User: Which surface of the target, a putative lysozyme, does this antibody Fv cover?

Target: MSKYLISIEDSIKDILSTPIGSRVMLPQYGSRLFELIDRRVNDEFRADLSYFVIEAVQRWEKRVQIDEVKLISLRDHKLSFKILLTNGKEIGVEI

Starting heavy and light chains: VH: QVQLQESGPGLVKPSQTLSLSCTVSGGSVSESQFSWSWIRQYPGKGLEWIGYILLSTGKKYNPSLKSRITISQHTSENQFSLKLNSVTVADTAVYYCAREDLSGDPEEDDNIWGQGTMVTVSS VL: QSVLTQPPSASGSPGQSVTISCTGTSSNIGKSNSVSWYQHHPGKAPKLIISEVSKRPSGVPDRFSGSKSGNTASLTVSGLQAEDEAEYYCSSLKGFGLRVFGGGTKLTVL

A model of the two together, with the target as the first chain:
Amino acid sequence: MSKYLISIEDSIKDILSTPIGSRVMLPQYGSRLFELIDRRVNDEFRADLSYFVIEAVQRWEKRVQIDEVKLISLRDHKLSFKILLTNGKEIGVEI
Amino acid sequence: QVQLQESGPGLVKPSQTLSLSCTVSGGSVSESQFSWSWIRQYPGKGLEWIGYILLSTGKKYNPSLKSRITISQHTSENQFSLKLNSVTVADTAVYYCAREDLSGDPEEDDNIWGQGTMVTVSS
Amino acid sequence: QSVLTQPPSASGSPGQSVTISCTGTSSNIGKSNSVSWYQHHPGKAPKLIISEVSKRPSGVPDRFSGSKSGNTASLTVSGLQAEDEAEYYCSSLKGFGLRVFGGGTKLTVL
Repeated sequence: MSKYLISIEDSIKDILSTPIGSRVMLPQYGSRLFELIDRRVNDEFRADLSYFVIEAVQRWEKRVQIDEVKLISLRDHKLSFKILLTNGKEIGVEI
Repeated sequence: QVQLQESGPGLVKPSQTLSLSCTVSGGSVSESQFSWSWIRQYPGKGLEWIGYILLSTGKKYNPSLKSRITISQHTSENQFSLKLNSVTVADTAVYYCAREDLSGDPEEDDNIWGQGTMVTVSS
Repeated sequence: QSVLTQPPSASGSPGQSVTISCTGTSSNIGKSNSVSWYQHHPGKAPKLIISEVSKRPSGVPDRFSGSKSGNTASLTVSGLQAEDEAEYYCSSLKGFGLRVFGGGTKLTVL
């Protein structure tokens, strides 16, 4: 990554790990993933995970598109998932 | 230019299953930045959201209908579908399929509806 | 019976401005960034004209504008033209991805 641009992976991780409303100067920045931490894992959870990831990334990281969001686990209040980008790159994320 | 077209029977008998397909042309049903929705409009009344599919497995349905709805993706035909079980006269409506952008900076053609198809439920 | 409340009709003369309201709750309008407006001419597909309260998709004329105050969203059509005669629906998300619509407003250009 050049010193003038954040890497795509670092940008995505920053977006997804930032609760919406937590940045004072830009309160719309981030994701709603924090709302999922205390929920049961079922099909509705998987739909919401995909929706929140795609919405947040597509809004704030315009350099990529997502092919797939795959849940890995939700244990001990840690949410782990993978993102497959259309360029073939996979990004593991833990919140 | 992306276009969506609904297809299916115009007349369905009560208690049967309504099956509709939406064919996507000029684009791919597999594009992940979009949700793929069904909406209906009752005669002379407003719009009711039925549900969406996002990727092949992310699905949400209107709670008032969810026990009767199935929305599925059919990648090989570049389509997505709606099945509505146990229909009654109250399900008579114009049915629309739609592609909706999730980003926040949509272009005019990112949010496209089909022309709609009239479905009448009658004996 | 609609979750969001719109006036059933509105009217204006060519060149004037008309504002259509859409009232809901704190959860679906007040705290929501997902308010949208659709224009529906009879016999045509509905068309998105405003998303995220106030954003115009490219290609939508800038005489269409959206805003929100409290639990009420508003669509303003300035410089009213004959082609603006249509039904207008507001929409928002309730909870997680559950889209709801207003009852629609028939805009008449006098």

Reply: A largely helical one, with target S50, Y51 and I54 in the middle and charged residues such as R32, E44, D48 and R59 around them. Numbering is sequential along each chain, and binder residues are marked heavy or light. Every structure and binding outcome here is computed, not measured.

User: Is binding worse or better with heavy L55->V/L102->Y?

Reply: Far worse, as predicted. Both leucines originally touch target I54, and heavy L102 also meets target Y51. The mutant has no reliable placement, so neither substitution can be singled out.

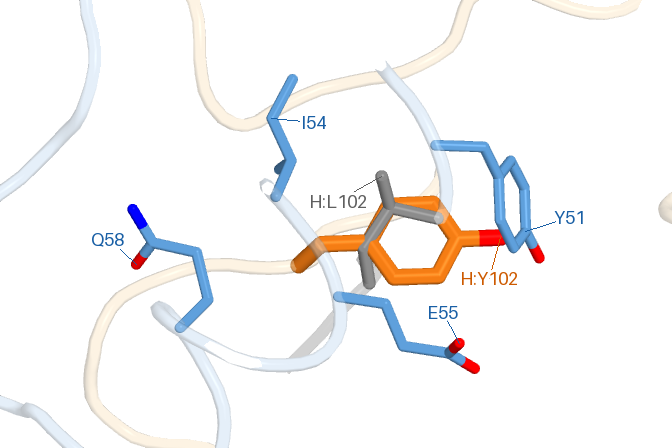
Heavy L102->Y, laid onto the earlier pose, near target Y51, I54, E55 and Q58, with the old side chain gray, the new orange and the target blue. These views use one predicted model apiece and draw its polar contacts as dashes; the text counts only contacts that most of the models share.

User: How does heavy G58->V/S103->R with light G95->A rank?

Reply: About level in the model, so the start remains the running best. Valine adds packing on target A47 and S50, while alanine only grazes the target. Arginine reaches target R59 but nears positive K62, whose salt bridge to heavy D105 disappears. Gains and losses may cancel.

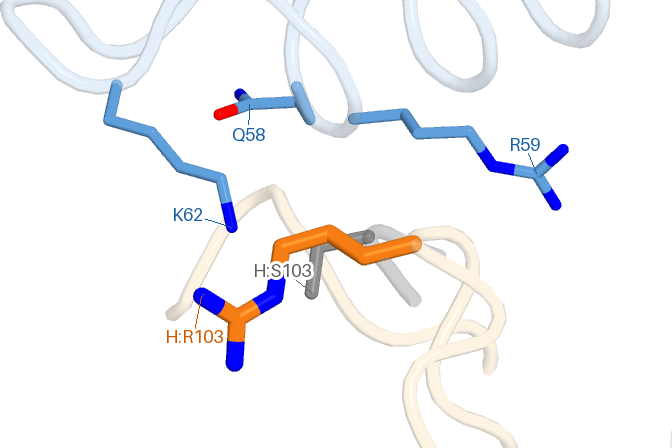
Heavy S103->R with target Q58, R59 and K62.

User: Should heavy S32->Y with light F96->H bind worse than the running best?

Reply: Yes, far worse by prediction, with no dependable pose. Heavy S32 normally hydrogen-bonds to the backbone of target I66, and light F96 lies against target R32, E35, R39, D48 and F52. Crowding the first site or making the second more polar could be responsible.

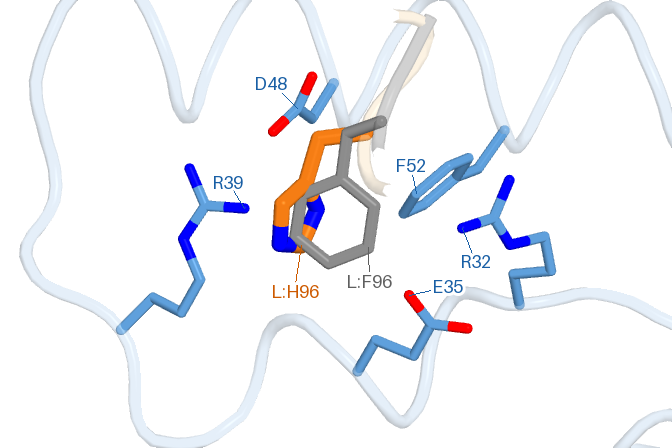
Light F96->H with target R32, E35, R39, D48 and F52.

User: Does heavy G58->Y/E108->K weaken or strengthen binding?

Reply: It is predicted to strengthen it, and becomes the running best. Where glycine in CDR-H2 hardly reaches target A47, tyrosine packs against A47 and S50 and hydrogen-bonds to the V69 backbone. That plausibly outweighs losing the bridge from heavy D105 to target K62. Heavy 108 has no steady contact either way, but may contribute.

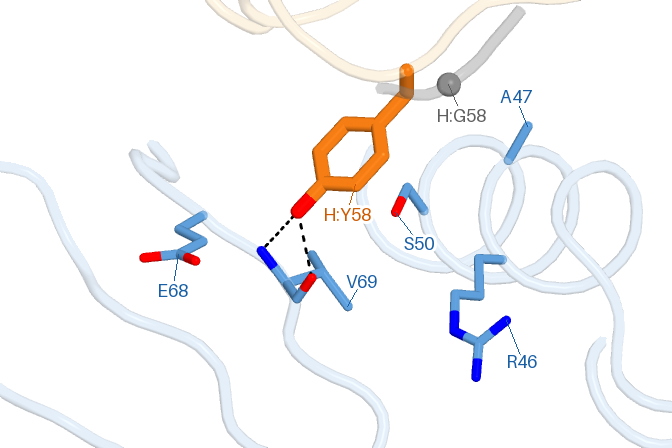
Heavy G58->Y with target R46, A47, S50, E68 and V69.

User: Where does heavy Q33->R/D105->Y with light L93->E rank?

Reply: Higher in the predictions, so all three carry forward. Heavy R33 keeps the packing on target Q58, adding a backbone hydrogen bond there and contact with Q65. Heavy 105 goes from brushing target K62 to resting against R59. Light 93, previously without steady contact, forms a salt bridge with target R32. Their shares cannot be separated.

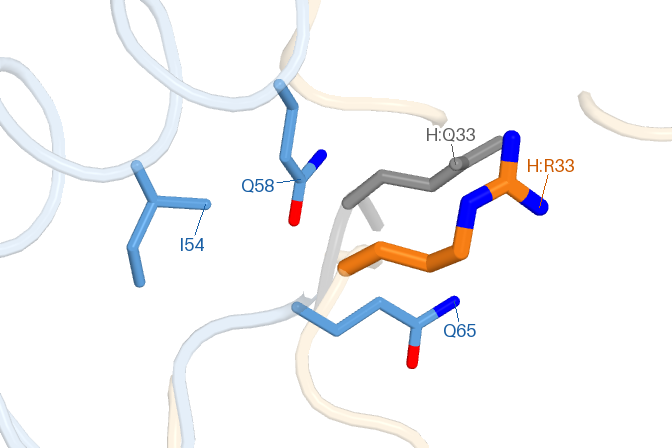
Heavy Q33->R with target I54, Q58 and Q65.

User: Would heavy Y58->N/Y105->D with light S34->Y lose ground?

Reply: No, expected binding is about the same, and the running best stays. Asparagine hydrogen-bonds to target S50 but gives up R46, A47 and V69, while aspartate leaves target R59. Light Y34 makes new contact with target R32, perhaps compensating.

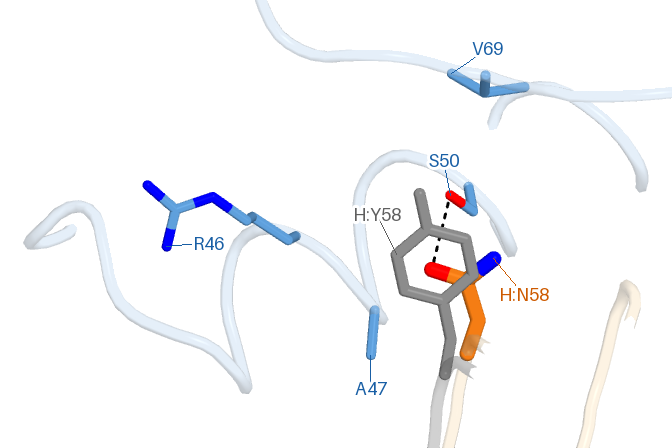
Heavy Y58->N with target R46, A47, S50 and V69.

User: Is heavy L54->V with light E93->F better or worse?

Reply: Predicted binding is much worse, and the model cannot place it confidently. Valine shortens a side chain lying on target S50, Y51 and I54, and phenylalanine cannot form the salt bridge to target R32. Either could matter.

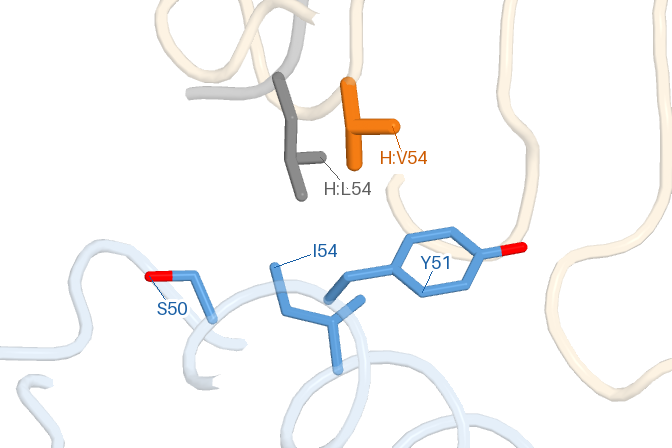
Heavy L54->V with target S50, Y51 and I54.

User: How does heavy L54->I with light E93->D/F96->K compare?

Reply: It falls below the running best in modelled binding. Isoleucine keeps target S50 and Y51 but loses I54. The shorter aspartate no longer bridges to target R32, and lysine replaces broad aromatic packing with a positive charge near target R39, a likely repulsion.

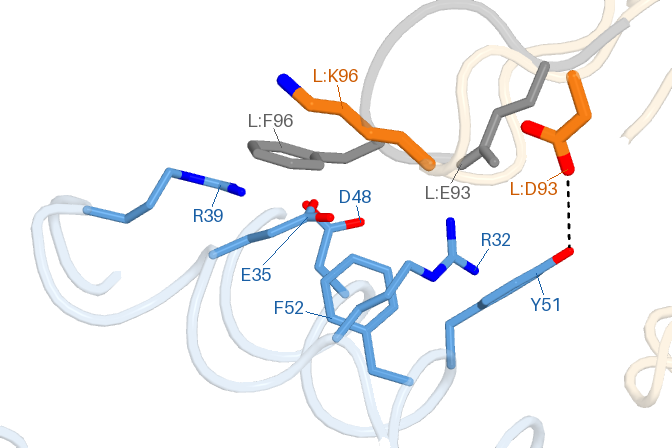
Light F96->K/E93->D with target R32, E35, R39, D48, Y51 and F52.

User: Should heavy R33->W bind worse?

Reply: Yes, it is predicted to. Tryptophan keeps target Q58 and Q65 and adds V64, but the backbone hydrogen bond to Q58 goes, as does the one from heavy S103 to target R59. The bulky ring may disturb these polar contacts.

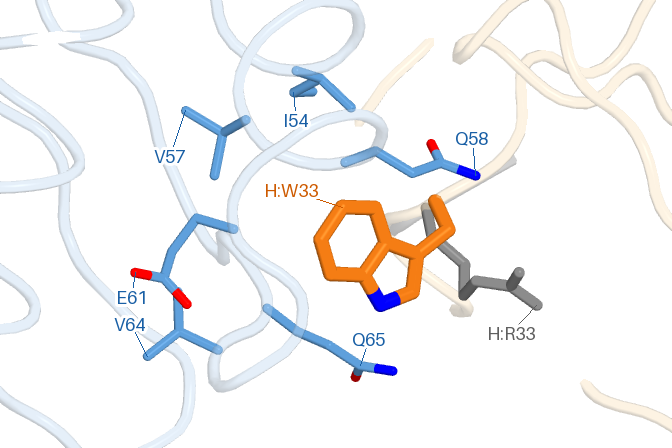
Heavy R33->W with target I54, V57, Q58, E61, V64 and Q65.

User: Does heavy L55->F help or hurt?

Reply: It hurts predicted binding. The ring extends from target I54 to S50, D67, E68 and V69, but heavy Y58 loses target S50 and light F96 loses target D48. It may gain surface at its neighbors' expense.

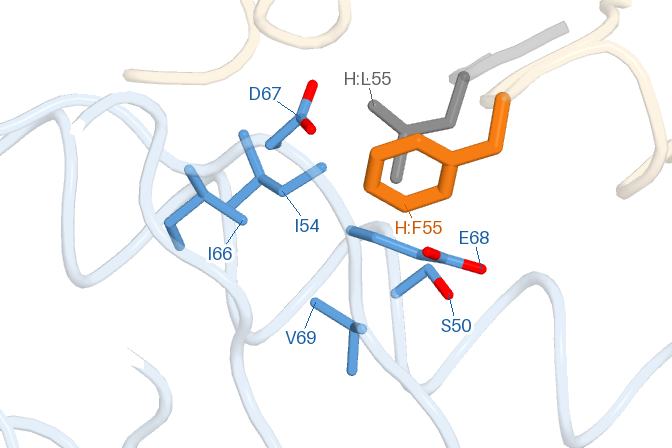
Heavy L55->F with target S50, I54, I66, D67, E68 and V69.

User: Where does heavy L54->F/Y58->F/G104->Y stand?

Reply: Far below the running best in the model, without a trustworthy pose. It adds bulk beside target Y51, removes the hydroxyl presumably bonding to target V69, and puts a ring where glycine skims target R59. The cause is unresolved.

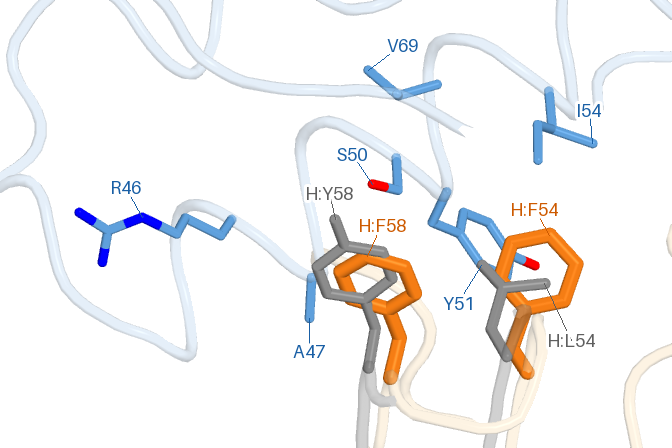
Heavy Y58->F/L54->F with target R46, A47, S50, Y51, I54 and V69.

User: Should heavy L54->I alone bind worse?

Reply: No, it is predicted to bind better and becomes the running best. It keeps target S50 and Y51 and releases I54, while heavy L55 gains target V69 and heavy R33 stops packing on target Q58. These contacts do not clearly explain the gain. It does suggest that the light substitutions caused the earlier decline alongside isoleucine.

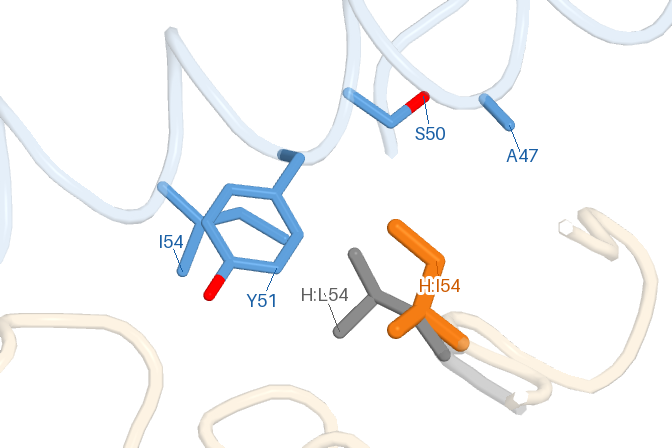
Heavy L54->I with target A47, S50, Y51 and I54.

User: Is binding worse or better with heavy Y105->D and light N33->D?

Reply: Far worse, by prediction. Target R59 loses the tyrosine's packing and its backbone hydrogen bond with heavy S103, and has positive light K55 nearby. Neither aspartate makes steady contact. Heavy D105 appeared earlier in a level mutant, so its effect may depend on context.

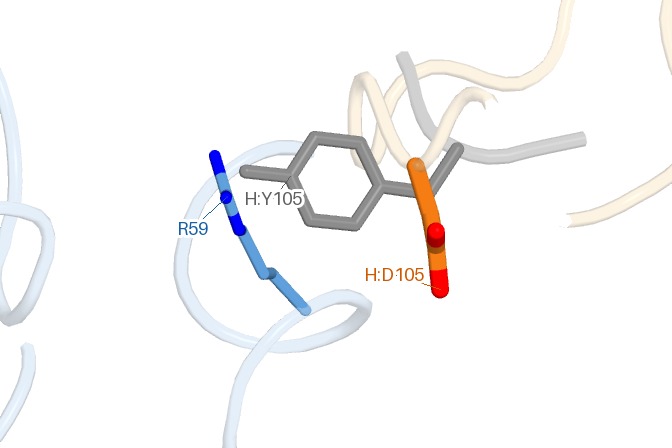
Heavy Y105->D with target R59.

User: How does heavy I54->P/L102->Y rank?

Reply: Far lower in the predictions, with no settled placement. Both original residues press on target Y51. Proline may distort CDR-H2, and tyrosine may be too large. Both mutants carrying heavy Y102 lose their pose, but neither isolates it.

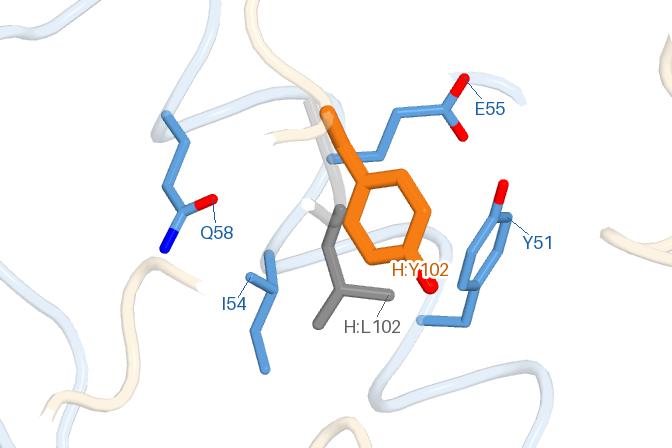
Heavy L102->Y with target Y51, I54, E55 and Q58.

User: Would heavy T57->D with light K31->Y bind worse?

Reply: No, about the same in the model, and it is not carried forward. Light 31 goes from no steady contact to a hydrogen bond with target E35, while heavy 57 stays uninvolved. An exposed hydrogen bond may do little more than replace one to water.

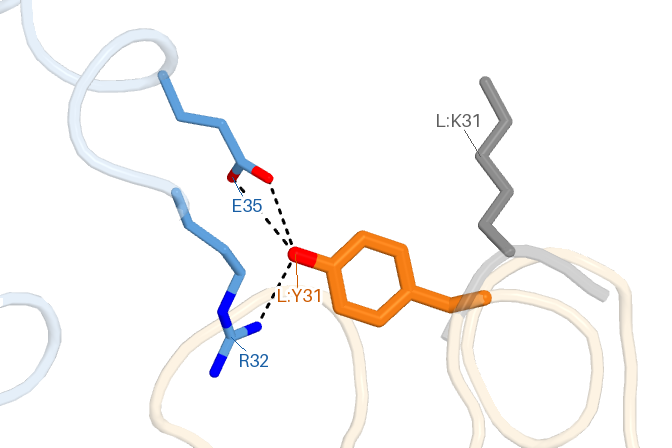
Light K31->Y with target R32 and E35.

User: Is heavy Y58->N alone better or worse?

Reply: Worse, as predicted. Asparagine retains only target A47, losing R46, S50 and the V69 hydrogen bond. This supports a role for tyrosine's reach, and suggests that accompanying substitutions or the different background masked the cost earlier.

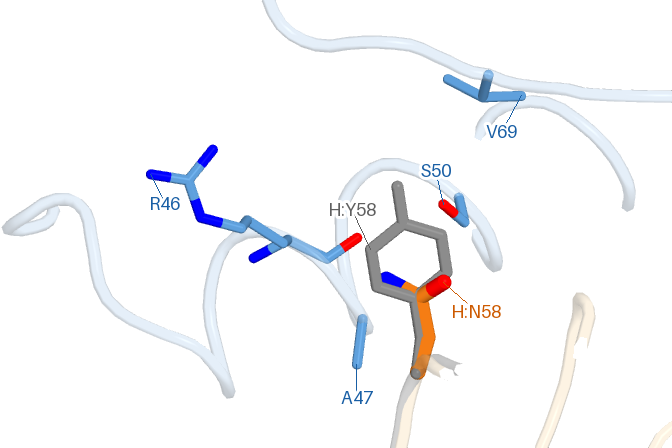
Heavy Y58->N with target R46, A47, S50 and V69.

User: Which design is best overall?

Reply: The one carrying heavy Q33->R/L54->I/G58->Y/D105->Y/E108->K and light L93->E. Its predicted binding is far better than the start's, with moderate confidence in the interface.

Its sequences: VH: QVQLQESGPGLVKPSQTLSLSCTVSGGSVSESRFSWSWIRQYPGKGLEWIGYIILSTYKKYNPSLKSRITISQHTSENQFSLKLNSVTVADTAVYYCAREDLSGYPEKDDNIWGQGTMVTVSS VL: QSVLTQPPSASGSPGQSVTISCTGTSSNIGKSNSVSWYQHHPGKAPKLIISEVSKRPSGVPDRFSGSKSGNTASLTVSGLQAEDEAEYYCSSEKGFGLRVFGGGTKLTVL

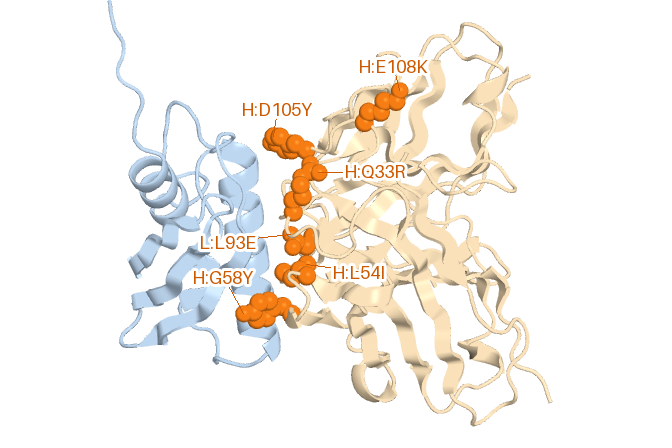
The whole final complex, target pale blue and binder pale orange, with side chains that differ from the start as orange spheres.

User: What does this target want from a binder?

Reply: The predictions favor medium-sized aliphatic side chains over target S50, Y51 and I54: isoleucine at heavy 54 and leucine at heavy 55 and 102. They favor tyrosine at heavy 58, reaching the target V69 backbone, and arginine over tryptophan at heavy 33.

Around that center, the best design pairs opposite charges: light E93 with target R32, light E52 with target R59, and heavy K60 and K66 with target D48 and E44, respectively. Heavy S103 and Y105 also cover target R59, light F96 packs on target E35, R39 and F52, and heavy S32 bonds to the target I66 backbone.

The predictions argue against large rings at heavy 33 or 55 and asparagine at heavy 58. Less certainly, since these come only in combinations, they disfavor tyrosine at heavy 102, a positive charge at light 96, and shortening or removing the acid at light 93.